# Nanobody design against a DUF1292 domain-containing protein from Halanaerobium

Target sequence: MSDGQFWIDEEKKQLVLSDGESESRFYIEDDLIIEGTKYLIIVDSEGDEDTAATVIKIINEGGEELIAPVEDEEEFKKVKHEYTTKG

Starting nanobody, numbered sequentially along the chain: QVQLVESGGGMVQPGGSLRLSCAASGFTFSMYNMSWVRRAPGKGPEWVSTISALTGSTSYADSVKGRFTISRDNAKNTLYLQMNSLKPEDTALYYCARFDIIINVRPEYHWGQGTQVTVSS

The predicted pose of the binder on its target:
């Protein structure tokens, strides 16, 4: 098992990724649930103005929550559609 | 395997224009945010511009705002950078970059080989 882990800093509304030596922090712009899967729309907290949003998902493996990229094109299209037609 | 191949560089006079292209293969291009980064002689990398896969929104470094335009054509798996009103300070090797989040670790970029832009009178 790698030392990689994630958690939510609720005070700052940030996703935190850690490899045990450094942290990467992302603002959580939104979250979505599509067919029982939770997706986060994140933006780098240290980026320049107008930083691009990235979608990630939360998966369960062996009772452990992990984050993962969306690697399936049809899955990505569903997330994109839901997010861009929202509000 | 991820491949990014930049092209369209060359030599131009100040005030000129160039359009850079980046051909992407080995991955589903439409799903990834894409960026241009440049490296001037003897200098470190400088972020230039990013375009979002999710929304299509764009962002630019202050040094290029109003002069450069990033765009993408997902049907052709190609990223573009239209560079207008070029200045000698824009002389650099320009790289196409794909942003990744690796499962449970840090984000990282994949880079192409770059295309040279030289702006001189």
């Amino acid at each position: 098992m790698s030392d990689g882990q994630f958690w939510i800093d609720e005070e700052k509304k940030q996703l935190v990724l850690s490899d045990g030596e450094s942290e990467s922090r992302f603002y959580i712009e939104d979250d979505l649930i599509i067919e029982g899967t939770k997706y986060l729309i994140i933006v780098d907290s240290e980026g320049d103005e107008d930083t691009a949003a990235t979608v990630i998902k939360i998966i369960n493996e062996g009772g452990e929550e992990l984050i993962a990229p969306v690697e399936d094109e049809e899955e990505f299209k569903k997330v994109k559609h839901e997010y861009t037609t929202k509000g | 395997q991820v491949q990014l191949v930049e092209s369209g560089g060359g030599m131009v006079q100040p005030g000129g224009s160039l359009r850079l292209s980046c051909a992407a293969s080995g991955f589903t291009f439409s799903m990834y945010n894409m960026s241009w980064v440049r490296r001037a002689p003897g200098k470190g990398p400088e972020w230039v511009s990013t375009i979002s896969a999710l929304t299509g929104s764009t962002s630019y470094a202050d040094s290029v705002k109003g002069r450069f335009t990033i765009s993408r054509d997902n049907a052709k798996n190609t990223l573009y950078l239209q560079m207008n009103s070029l200045k000698p300070e824009d002389t650099a090797l320009y790289y196409c970059a794909r942003f990744d989040i690796i499962i449970n670790v840090r984000p990282e970029y994949h880079w192409g080989q770059g295309t040279q832009v030289t702006v001189s009178s």

All structures and binding outcomes here come from prediction, not measurement.

## The three binding loops

How would you characterise binding after S to R at position 30 and P to G at position 107? It is predicted to be impaired, so the starting design remains the baseline. S30 in CDR1 grazes target E73 and F76, while P107 in CDR3 rests on target F26. The variant cannot be placed reliably, and neither replacement can be blamed alone.

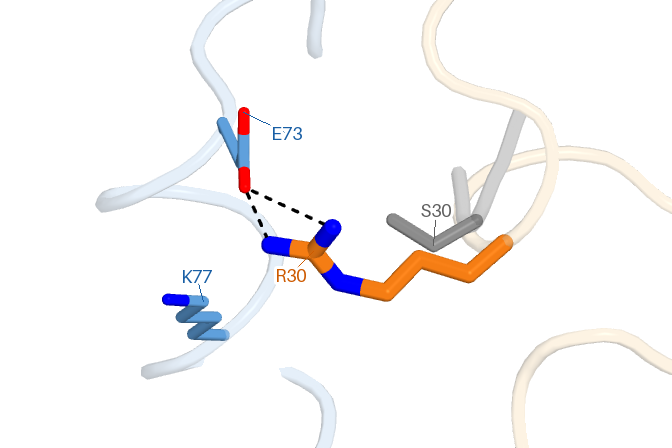
S to R at position 30 near target E73 and K77, with the old side chain gray, the new one orange and target residues blue. Dashes in these pictures mark polar contacts in a single prediction; the discussion ignores those that don't recur across predictions.

Would swapping V to A at position 105 be an upgrade? No, predicted binding is more of a wash, and the baseline stays. This CDR3 valine only brushes target L17, and alanine makes no steady contact, so little seems to be at stake.

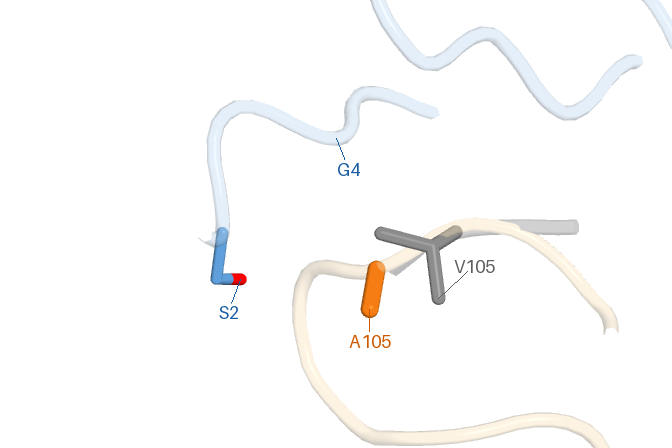
V to A at position 105, with target S2 and G4.

Briefly, what do A to Q at position 53 and L to E at position 54 do to binding? They greatly impair it in the prediction and are dropped. In CDR2, the backbone of A53 hydrogen-bonds to target K80, and L54 nestles among target I41, A53, F76, K80 and Y83. The variant has no dependable pose, plausibly because this largely hydrophobic pocket disfavors a charge, though glutamine may contribute.

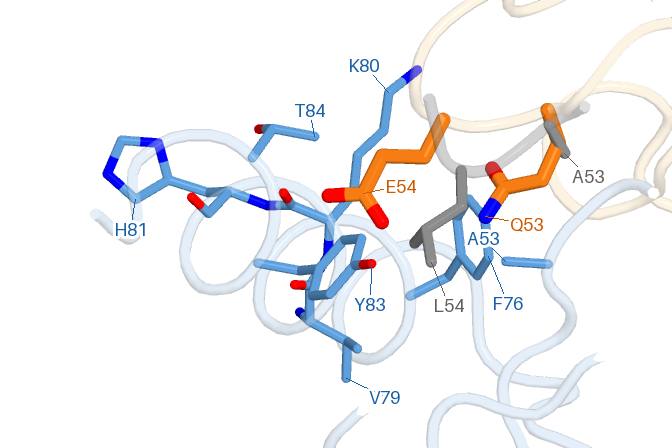
A to Q at position 53 and L to E at position 54, overlaid on the earlier pose near target F76, K80 and Y83.

Does S to M at position 52 improve complementarity? No, predicted binding worsens, and serine stays. This CDR2 serine lies against target A52, whereas methionine reaches target A53 too, and binder I101 gains target I42. These added contacts do not explain the decline.

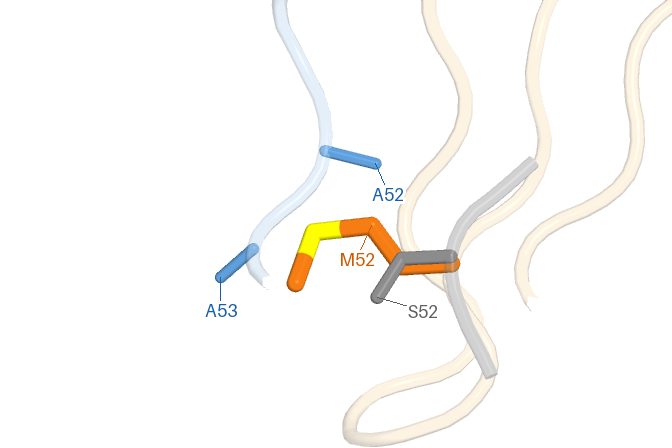
S to M at position 52, with target A52 and A53.

Does the design with S to H at position 30 and M to W at position 31 show enhanced affinity? No, predicted affinity is comparable, and the baseline holds. Both new CDR1 residues hydrogen-bond to target E73, and tryptophan keeps methionine's partners. However, binder T28 and N33 lose packing contacts, which may offset the gains.

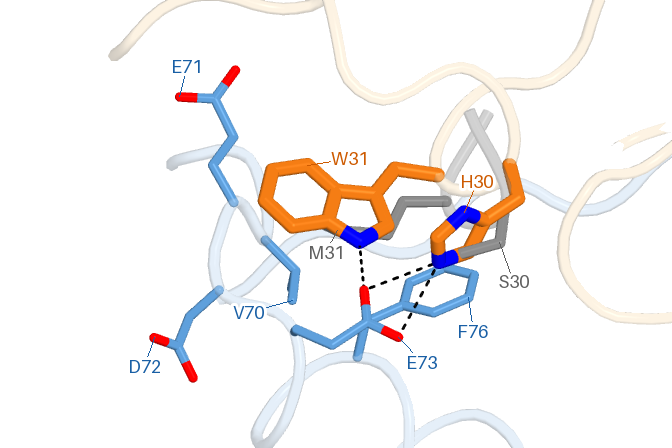
S to H at position 30 and M to W at position 31, with target E71, E73 and F76.

What is the binding outcome of N to A at position 33? Predicted binding is severely impaired, so asparagine stays. N33 in CDR1 touches target A52 and hydrogen-bonds to target T54 and the backbone of target A53. Alanine's side chain cannot form such bonds, which probably explains why no convincing complex emerges.

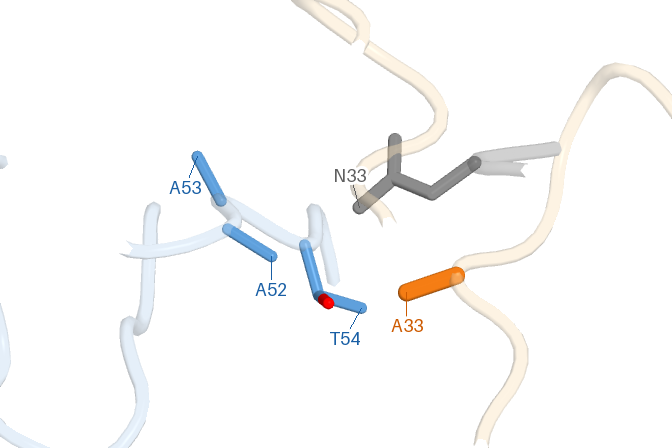
N to A at position 33, with target A52, A53 and T54.

Suppose a design carries S to F at position 52 and I to Y at position 101: is that an upgrade? No, it is a large predicted downgrade and is discarded. S52 sits against target A52, while I101 in CDR3 skims a mostly hydrophobic patch including target L17, I56 and I67. Either aromatic ring might crowd the interface, but there is no reliable pose to check.

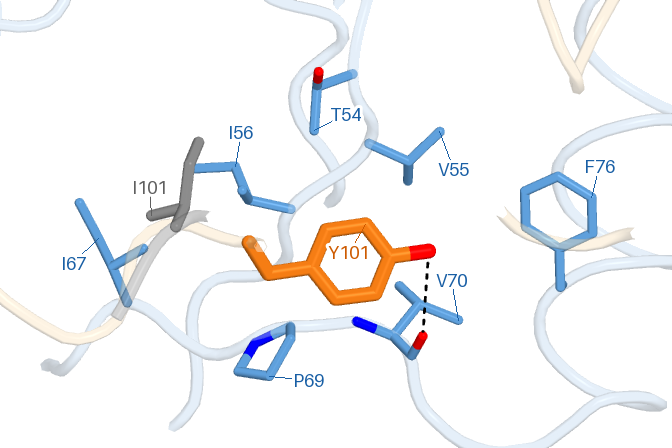
I to Y at position 101, with target T54, I56, I67 and P69.

## CDR1 and CDR3

In short, how do M to A at position 31 and V to A at position 105 affect binding? They are predicted to improve it, and this design becomes the baseline. Methionine touches target E71, D72, E73 and F76; A31 keeps only F76, while binder T28 and Y32 gain hydrogen bonds to target E71. Position 105 still grazes target L17. Since that replacement alone is neutral, A31 is the likelier cause, perhaps by letting CDR1 settle differently.

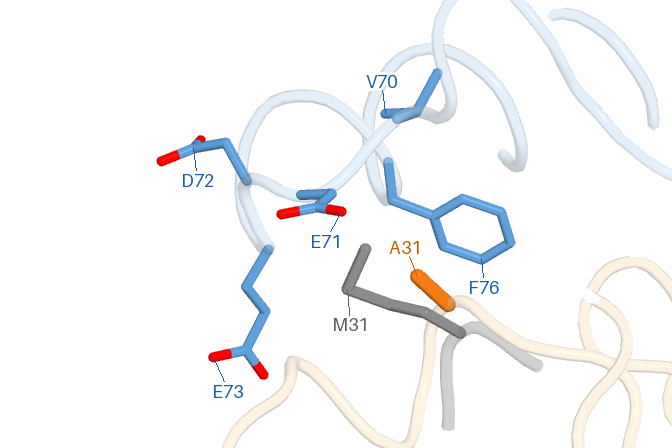
M to A at position 31, with target E71, D72, E73 and F76.

Do I to T at position 102 and I to R at position 103 improve the fit? Yes, modelled binding improves, and both CDR3 replacements join the baseline. Position 103 trades packing against target L66 and A68 for a salt bridge with target E61, while position 102 goes from no steady contact to brushing target I67. Charge pairing on this acidic target is a plausible reason, although arginine is not tested alone.

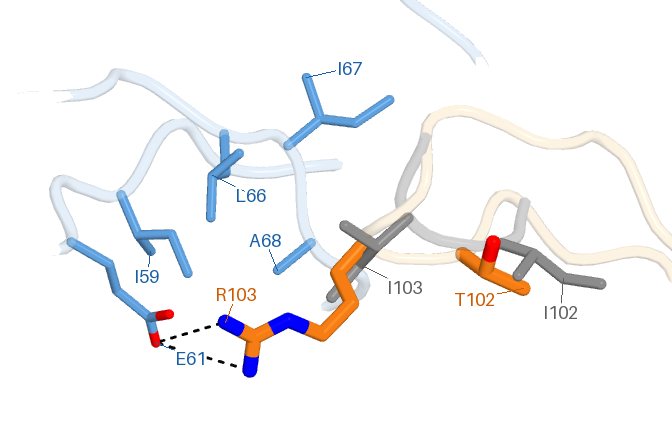
I to T at position 102 and I to R at position 103, with target E61, L66, I67 and A68.

Is affinity enhanced over the baseline by A to M at position 31 and R to I at position 103? No, predicted affinity is greatly diminished, and neither is kept. Methionine spreads across target V70 to E73, but binder T28 loses its hydrogen bond to target E71. Isoleucine meets target L66 in place of the E61 salt bridge. Extra packing apparently cannot make up for these polar links.

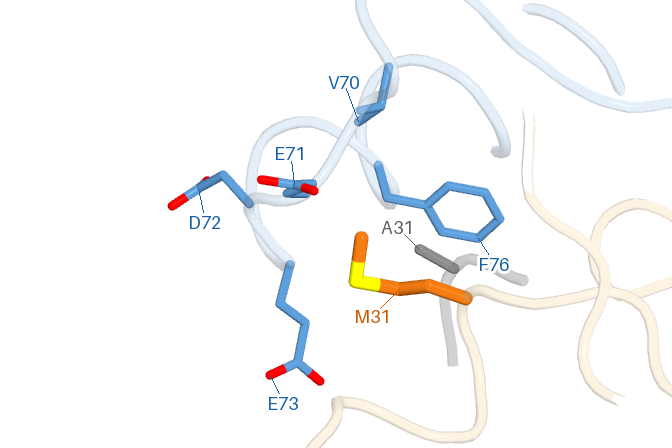
A to M at position 31, with target V70 to E73 and F76.

How would you describe binding after N to S at position 33 and R to G at position 103? It is predicted to be severely impaired, leaving the baseline in place. N33 bonds to the backbone of target A53, and R103 pairs with target E61. Serine may be too short and glycine has no charge, but the variant yields no trustworthy pose, and the two effects cannot be separated.

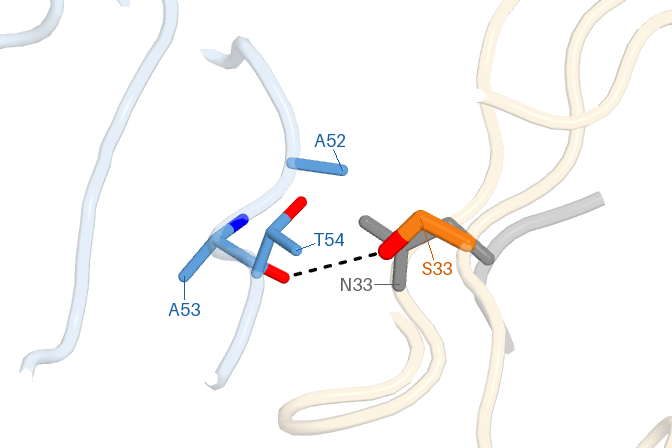
N to S at position 33, with target A52, A53 and T54.

Would R to I at position 103 together with A to V at position 105 be an upgrade? No, a steep downgrade is predicted, and both are dropped. The salt bridge to target E61 gives way to a glancing contact with target S2. Alanine fits against target G4, Q5 and I67, whereas valine merely brushes target L17. Binder N104 also loses its backbone hydrogen bond with target G4, suggesting a shifted loop.

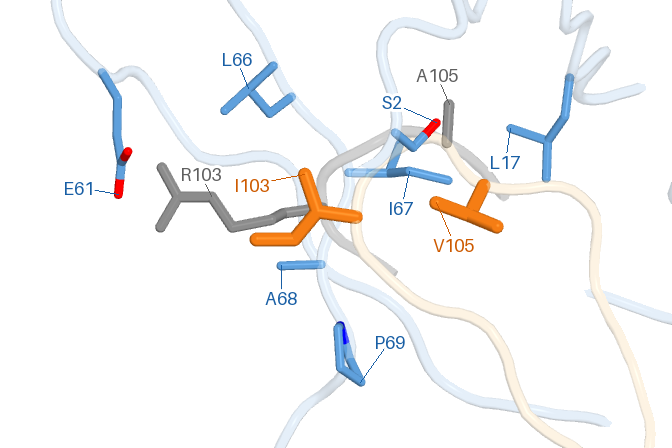
R to I at position 103 and A to V at position 105, with target S2, L17, E61 and I67.

Briefly, what do Y to I at position 32 and A to L at position 105 mean for binding? They impair it in the model, so the baseline stands. Position 32 loses its light contact with target P69 and E71. Leucine keeps alanine's partners and adds target L17, yet the backbone bond between binder N104 and target G4 disappears. Bulk at 105 may displace the loop, though the lost tyrosine could also matter.

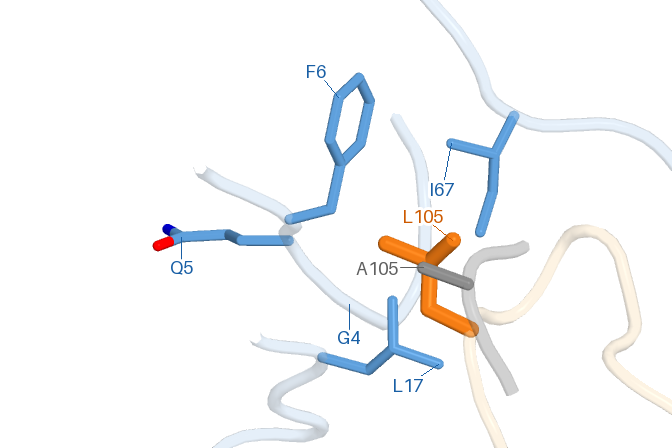
A to L at position 105, with target G4, Q5, L17 and I67.

## CDR2 and its neighbors

Do L to I at position 54 and R to I at position 103 improve complementarity? No, computed binding worsens, and neither carries forward. I54 keeps target V55, K80 and Y83 but loses target I41, A53 and F76, perhaps because it branches closer to the backbone. The salt bridge to target E61 also goes, so either replacement could be responsible.

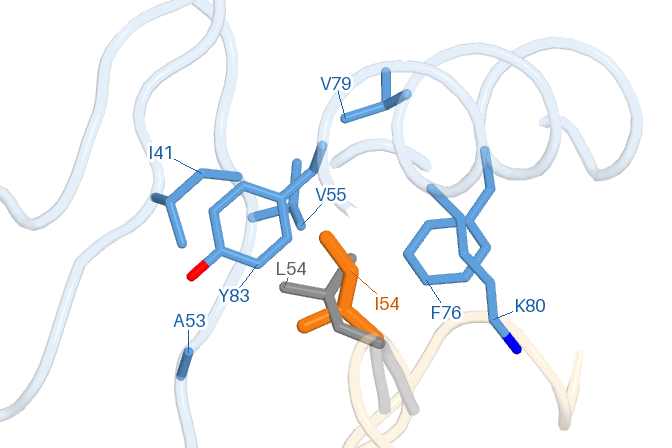
L to I at position 54, with target I41, V55, F76, K80 and Y83.

Does N to A at position 33 enhance affinity over the present baseline? No, expected affinity is again sharply diminished, and N33 stays. Alanine cannot supply the hydrogen bond to the backbone of target A53, and the variant finds no reliable placement. The replacements adopted elsewhere do not appear to compensate.

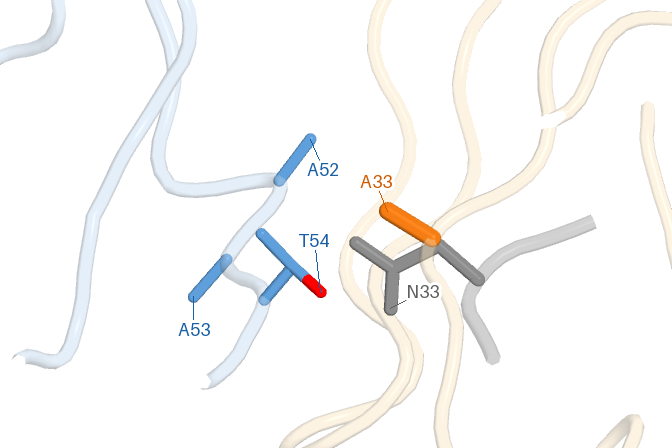
N to A at position 33, with target A52, A53 and T54.

What is the binding outcome of A to I at position 53? Predicted binding is heavily impaired, so alanine is retained. Binder A53 lies against target F76, and with isoleucine no credible complex forms. There is probably too little room here for a branched side chain, even a hydrophobic one.

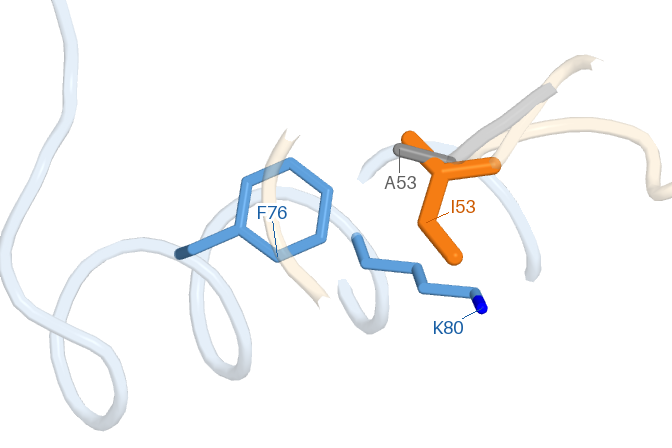
A to I at position 53, with target F76 and K80.

Suppose the replacement is G to D at position 56: is that an upgrade? Yes, it is a predicted upgrade and is kept. Glycine makes no steady contact, whereas aspartate forms a salt bridge with target K80. It likely helps by pairing with the lysine's charge while leaving binder L54 in its hydrophobic pocket.

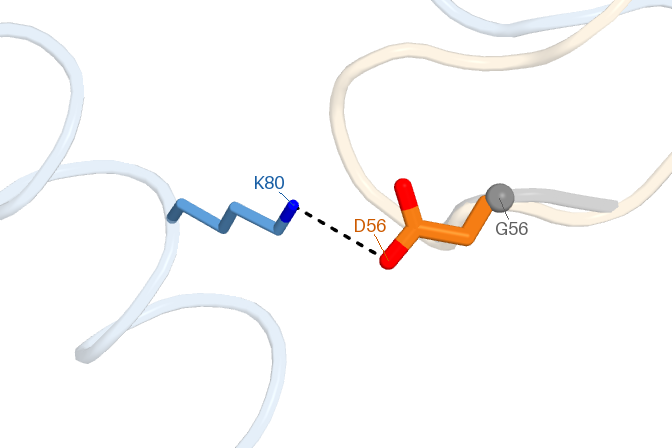
G to D at position 56, with target K80.

## The whole interface

The best design carries A31, D56, T102, R103 and A105. It is predicted to bind far better than the start, with moderate confidence in the modelled interface.

Its sequence: QVQLVESGGGMVQPGGSLRLSCAASGFTFSAYNMSWVRRAPGKGPEWVSTISALTDSTSYADSVKGRFTISRDNAKNTLYLQMNSLKPEDTALYYCARFDITRNARPEYHWGQGTQVTVSS

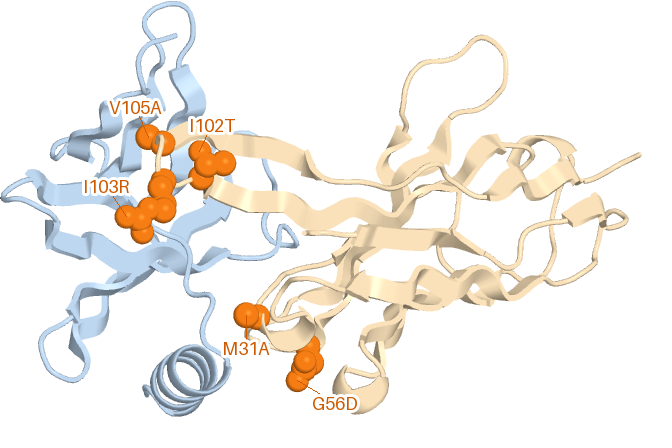
The final complex, with the target pale blue, the binder pale orange and side chains that differ from the start as orange spheres.

The predictions favor a binder with leucine at 54 in the pocket around target I41, F76 and Y83, and asparagine at 33 bonding to the target backbone. Binder I101 adds hydrophobic packing against target L17, F26, I56 and I67. Around these, they favor matched charges: aspartate at 56 for target K80 and, on evidence from paired replacements only, arginine at 103 for target E61.

Small side chains fare best at 52 and 53, and the best design also has alanine at 31 and 105. The predictions argue against enlarging 52 or 53, shortening N33 and, less certainly, putting a charge at 54 or giving up R103. They also caution against adding bulk merely to touch more of the target.